Researcher: The target is a DUF4145 domain-containing protein from a Candidatus Bathyarchaeota archaeon: MNYAKRYKTSLLSRGLSFSELQSQIREYDQLPPEGYKADIKTMNLFNIRYILEKEARRIYSFYNEDTRKSLFPMTIALHNLGIIDRTAFDSLGEVSAITNRAIHGEPINEKQYTWAYDVGFNLITYLRMIKPTVNE

The starting design is a 73-residue minibinder: MEYKDLSPEERKVMQKEMKRKMKEAWENGGEFDPVLEEFGLPPVGVNPKILKSPRDFDYMFDDIVEYFDDLYS

Predicted starting complex, target first:
Amino acid sequence: MNYAKRYKTSLLSRGLSFSELQSQIREYDQLPPEGYKADIKTMNLFNIRYILEKEARRIYSFYNEDTRKSLFPMTIALHNLGIIDRTAFDSLGEVSAITNRAIHGEPINEKQYTWAYDVGFNLITYLRMIKPTVNE
Amino acid sequence: MEYKDLSPEERKVMQKEMKRKMKEAWENGGEFDPVLEEFGLPPVGVNPKILKSPRDFDYMFDDIVEYFDDLYS
Repeated sequence: MNYAKRYKTSLLSRGLSFSELQSQIREYDQLPPEGYKADIKTMNLFNIRYILEKEARRIYSFYNEDTRKSLFPMTIALHNLGIIDRTAFDSLGEVSAITNRAIHGEPINEKQYTWAYDVGFNLITYLRMIKPTVNE
Repeated sequence: MEYKDLSPEERKVMQKEMKRKMKEAWENGGEFDPVLEEFGLPPVGVNPKILKSPRDFDYMFDDIVEYFDDLYS
């Protein structure tokens, strides 16, 4: 049996719309589902990504009124403005790529995790030291 | 024709061709900025070597598009 055909048949045999599913969940909403929490390494990457975005957004807000951007678009802008140096830009790009994979549920090997964890903390410290002037 | 003057549909067409060429450059060890220049876009300075998988490339390309859509909003 074709893998795609098997999955489609399963969905069709249940016939649930999202609204119907929501009604079922409400009737049985006693406990969080299994796997609710990501493992500790993945949660650490979530936290690193969150703090990096928060710090980049803080800096970016001195140069743009609309700050509702993803980490890396803000990073490109800050680099082009000369606010962050090339090494920080390259490192932010790599950490962004690794944390993107984590956010989308992709596997992260130990080497990638260790790199993003160590470099991520250094980048947070680096960004926190940046104090933009308002006269630009 | 400049990116800022394109309709959303025209931008999608341009983005599709741009993505194809950038992916080819990435796969061949080349750089992104020369491809962006072909499309009349400024450089972004992304190091292609930070991308380890096709999914890394896809995510990075989406970020680059977000940057340009914002830059020319």

How does it sit?

Modeller: Binder helix 3 runs along a mostly helical site, from the target's K69 and S70, past F72, P73 and I76, to R101, H104 and E106. A binder loop, including V44 to I50, touches the target's F72, I76, R86, G93 and E94. All structures here are modelled, so every binding effect is a prediction, not a measurement.

Researcher: Before I order the binder mutant R55->V/Y67->A, does it hurt binding?

Modeller: Yes, predicted binding suffers badly. In helix 3, R55 forms a salt bridge with target E106, while Y67 lies against target P73, I76 and A77 and hydrogen-bonds to N80. The mutant has no reliable pose, and the two mutations' effects can't be separated.

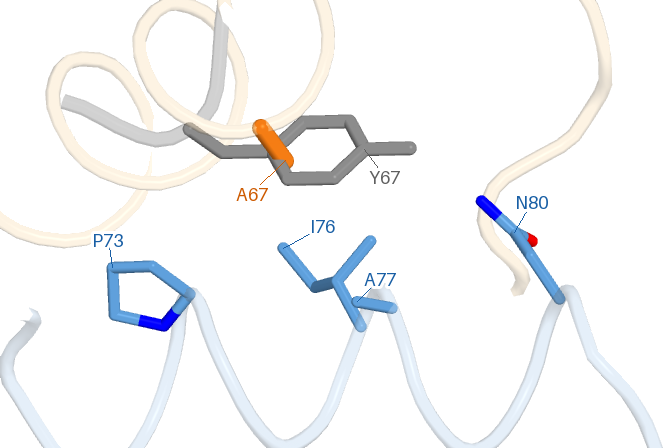
Y67->A beside target P73, I76, A77 and N80, with the old side chain gray, the new orange and target residues blue. These views use one predicted model apiece and draw its polar contacts as dashes; the text follows the consensus of the predictions, so the two can differ.

Researcher: Is binding diminished in R55->K/E66->Y?

Modeller: Yes, it is predicted to fall. K55 touches target E106 without the salt bridge. Also in helix 3, Y66 trades glutamate's hydrogen bonds with target S70 for one to the R68 backbone. Either loss could matter.

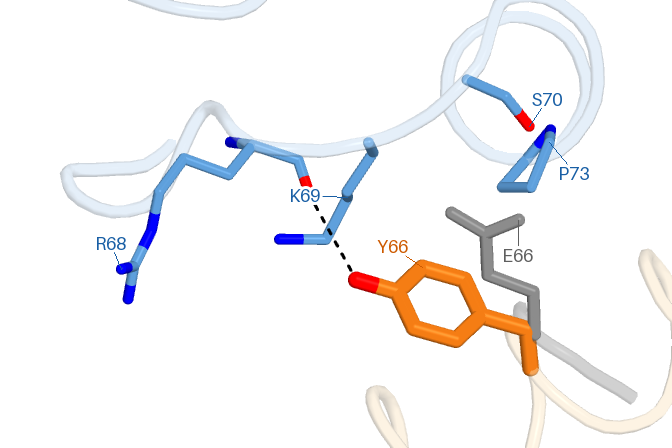
E66->Y with target R68, K69, S70 and P73.

Researcher: Characterise the outcome of G45->D/I50->V.

Modeller: Improved binding is predicted, making this the current lead. In the loop, D45 keeps the backbone hydrogen bond to target R86, adds a salt bridge with it and hydrogen-bonds to target H79. The smaller V50 still meets target G93 and E94, and binder Y59 gains a hydrogen bond to target E106. An acid plausibly suits the arginine, but neither mutation is isolated.

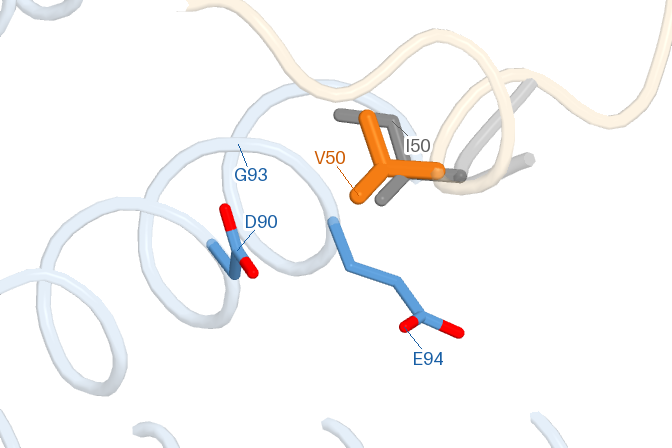
I50->V with target D90, G93 and E94.

Researcher: Against the current lead, is E66->W tighter or looser?

Modeller: Looser, in the prediction. Tryptophan rests against target K69, S70 and P73 but loses glutamate's hydrogen bonds to S70. Binder D63 picks one up, apparently without compensating.

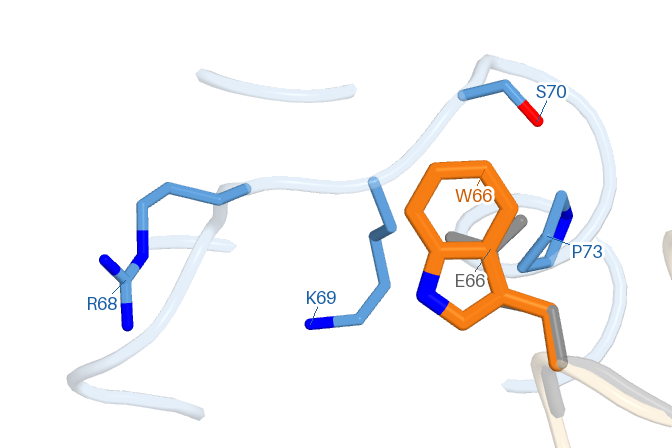
E66->W with target R68, K69, S70 and P73.

Researcher: Would M60->L hurt binding?

Modeller: Yes, modelled binding suffers. Both side chains reach from helix 3 to target F72, so the contacts don't explain the drop.

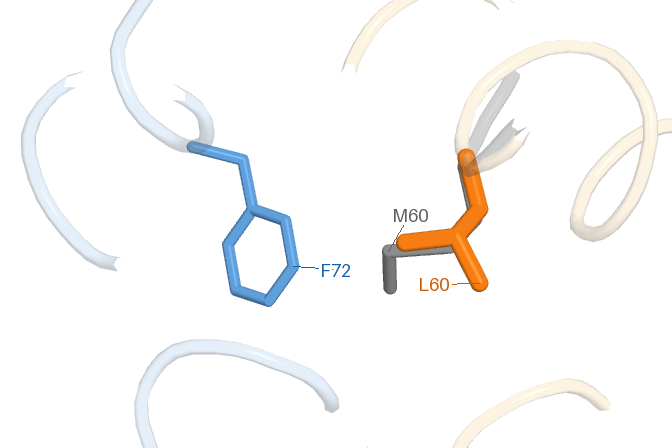
M60->L with target F72.

Researcher: Does V44->I diminish binding?

Modeller: No, it is predicted to enhance it, and joins the current lead. This loop position still sits against target I76. Isoleucine's extra carbon may make that hydrophobic fit snugger.

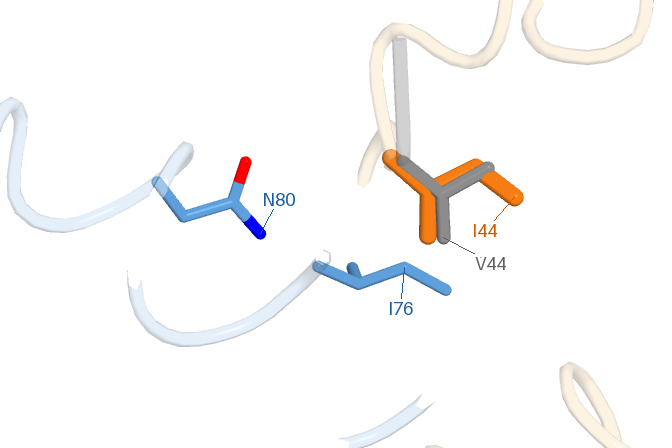
V44->I with target I76 and N80.

Researcher: How would you characterise R55->D/M60->K?

Modeller: Impaired binding is expected. D55 replaces the salt bridge to target E106 with a like charge. K60 keeps touching target F72 and adds hydrogen bonds to S96 and the G93 backbone. Repulsion at 55 may outweigh those additions, though the mutations come together.

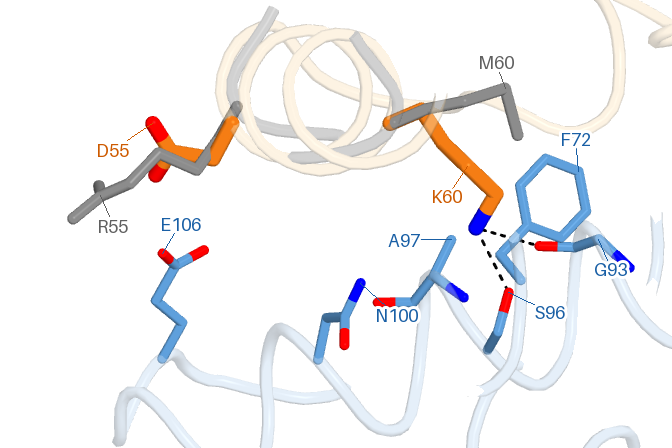
R55->D/M60->K with target F72, G93, S96, A97, N100 and E106.

Researcher: Is M60->R a tighter or looser binder than the current lead?

Modeller: Tighter, as modelled, so it is carried forward. Arginine keeps the contact with target F72, while its polar tip hydrogen-bonds to S96 and the G93 backbone. That combination seems to outweigh some packing lost by binder D45, V50 and D56.

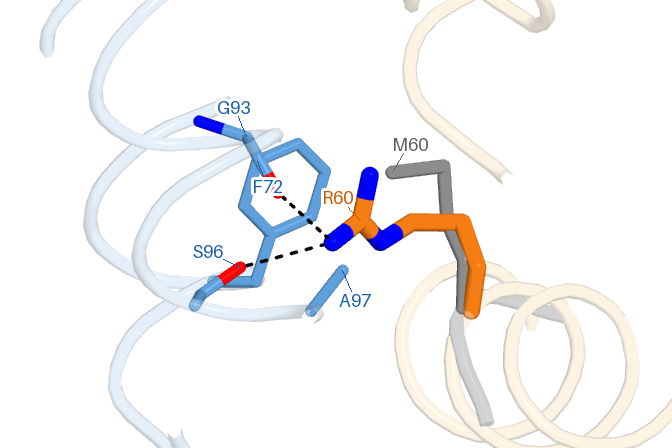
M60->R with target F72, G93, S96 and A97.

Researcher: If I order V50->F/R60->W, does binding suffer?

Modeller: Yes, the predicted loss is large. F50 adds target A97 to its contacts, but W60 keeps only F72, giving up both hydrogen bonds. Binder V46 also leaves target I76. Extra bulk may disturb the fit, but this pair can't show which mutation is responsible.

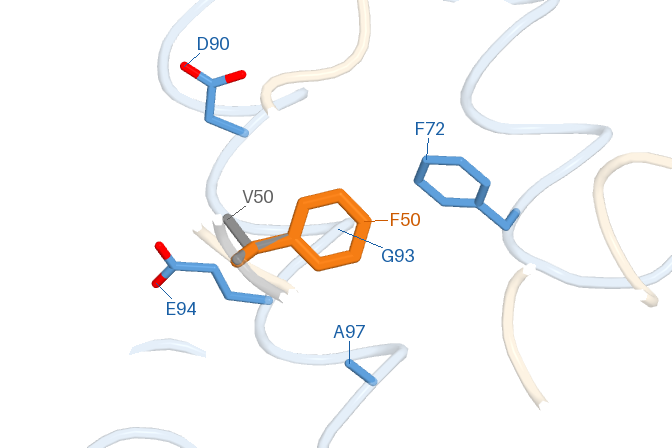
V50->F with target F72, D90, G93, E94 and A97.

Researcher: Is binding reduced in E66->H?

Modeller: Yes, computed binding is reduced. Histidine touches target P73 without bonding to S70, and binder D70 loses its hydrogen bond to target Y60. Glutamate's reach and carboxylate seem better suited to that target loop.

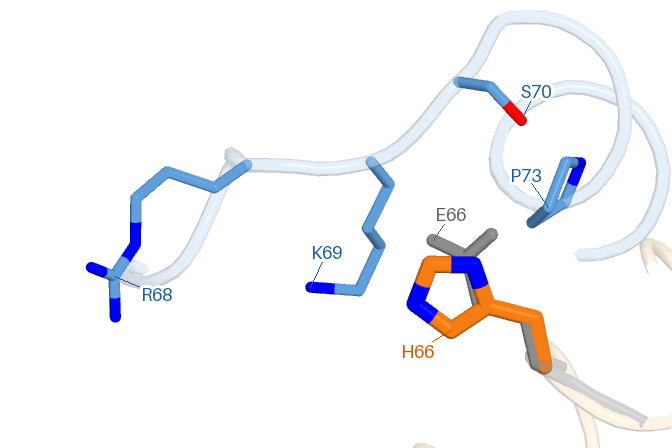
E66->H with target R68, K69, S70 and P73.

Researcher: Describe the outcome of L51->N.

Modeller: Predicted binding is impaired. This loop leucine only grazes target A97, and asparagine makes no lasting contact. Such a small interface change leaves the cause unclear.

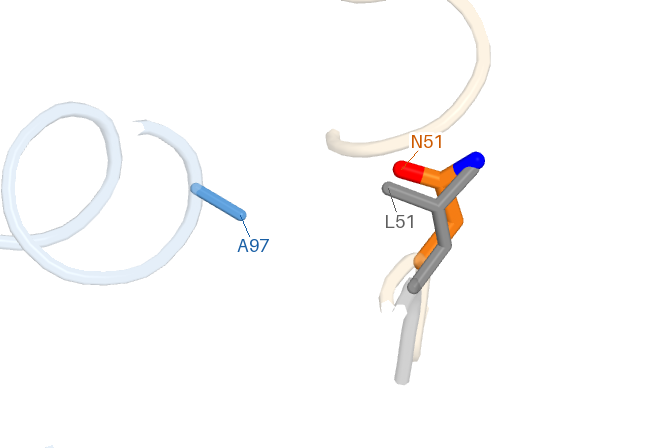
L51->N with target A97.

Researcher: Relative to the current lead, is I44->M tighter or looser?

Modeller: It is expected to be looser. Methionine still meets target I76, though binder D70 loses its bond to target Y60. A flexible, unbranched chain may fit less firmly than valine or isoleucine.

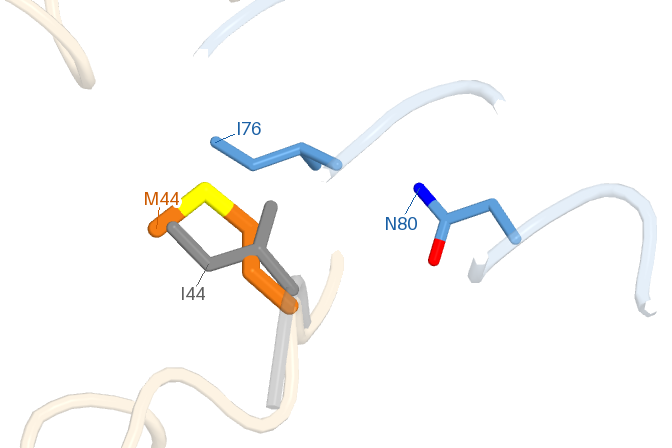
I44->M with target I76 and N80.

Researcher: Does R60->W alone hurt binding?

Modeller: Yes, severely in the prediction, so the earlier pair needn't depend on F50 for its drop. Tryptophan touches target F72 but loses the bonds to G93 and S96. Binder V46, Y59 and Y67 each lose a contact too, suggesting that the ring unsettles the wider interface despite a new salt bridge from binder K52 to target E94.

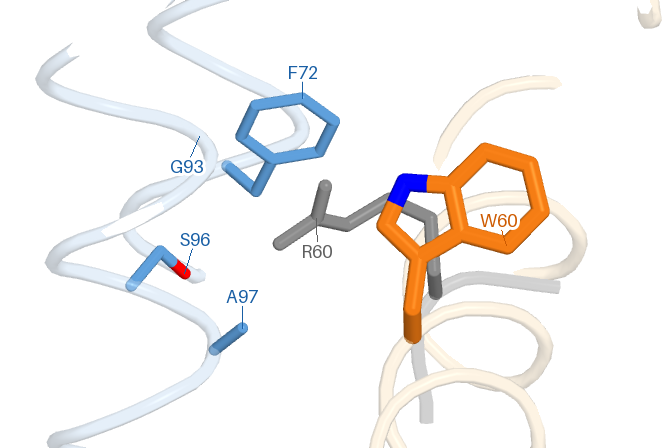
R60->W with target F72, G93, S96 and A97.

Researcher: Is binding diminished in Y59->L?

Modeller: No, predicted binding is about the same, and the current lead keeps tyrosine. Leucine holds this helix 3 position against target N100 and H104 without the hydrogen bonds to H104 and E106. Packing may matter more here than the hydroxyl.

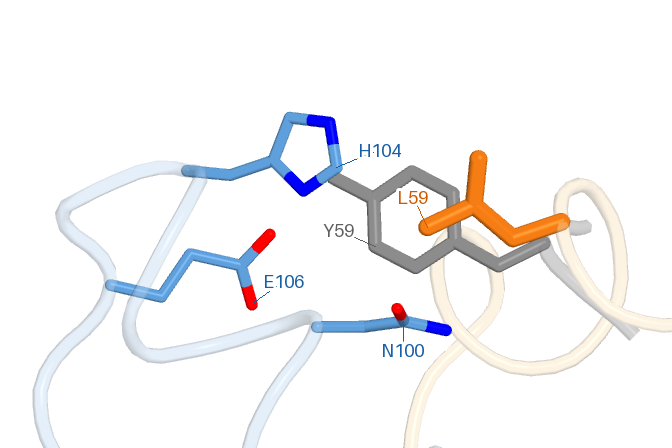
Y59->L with target N100, H104 and E106.

Researcher: Characterise E66->Y on its own.

Modeller: Modelled binding is impaired. Tyrosine again swaps the bonds to target S70 for one to the R68 backbone. Binder D70 loses its bond to target Y60 and lies near the like-charged target D66. All three ring replacements give up position 66's bonds to S70, a likely shared cause.

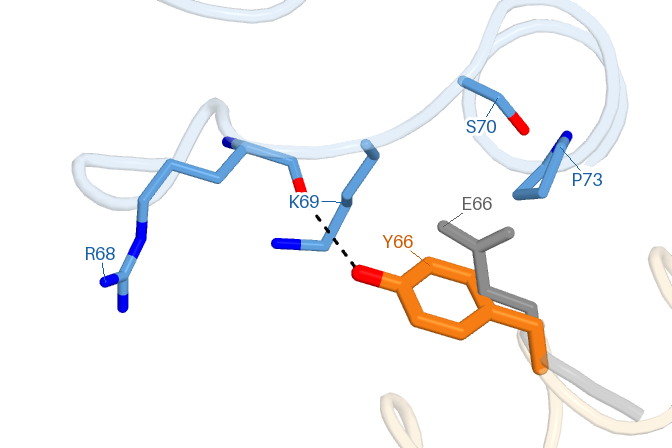
E66->Y with target R68, K69, S70 and P73.

Researcher: Is V46->N/L51->F tighter or looser than the current lead?

Modeller: Looser, by prediction. Binder V46 touches target F72 and I76, whereas N46 keeps only F72, and F51 finds no stable partner. A polar amide probably suits that hydrophobic patch poorly, but either mutation could contribute.

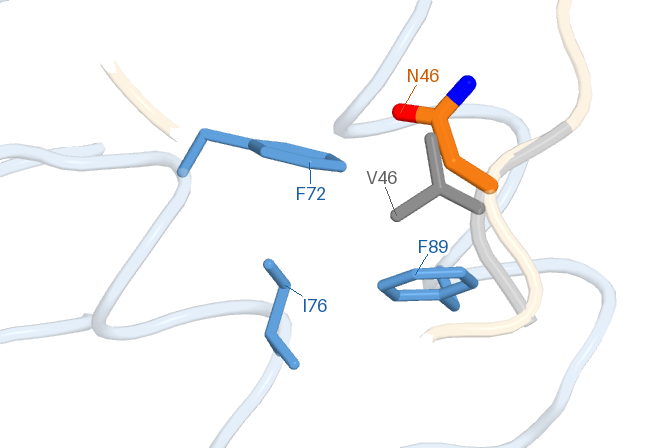
V46->N with target F72, I76 and F89.

Researcher: Which design comes out best overall?

Modeller: V44->I/G45->D/I50->V/M60->R, with a confidently modelled interface and far better predicted binding than the start: MEYKDLSPEERKVMQKEMKRKMKEAWENGGEFDPVLEEFGLPPIDVNPKVLKSPRDFDYRFDDIVEYFDDLYS

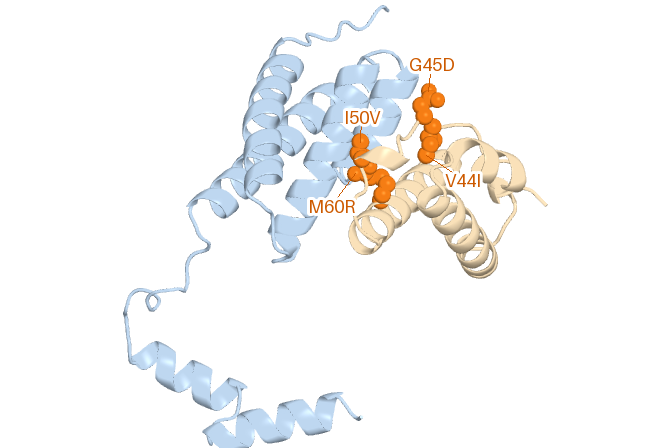
The final complex, with the target pale blue, the binder pale orange and side chains differing from the start as orange spheres.

Researcher: What does this target want from a binder?

Modeller: The predictions favor hydrophobic cover over the target's F72, P73 and I76, supplied by binder I44, V46 and Y67. At binder 60, they favor arginine, long enough to lie against target F72 and hydrogen-bond to G93 and S96. At 66, they favor glutamate bonding to target S70, while 59 accepts tyrosine or leucine.

Around that core, binder R55, D56 and D70 pair with the opposite charges of target E106, R101 and K69, though none is changed alone. Binder D45 and V50 are favored as a pair, with D45 keeping only its backbone bond to target R86 in the final model.

The predictions argue against tryptophan or leucine at binder 60, rings at 66, methionine at 44, asparagine at 51 and, less certainly, an acid facing target E106.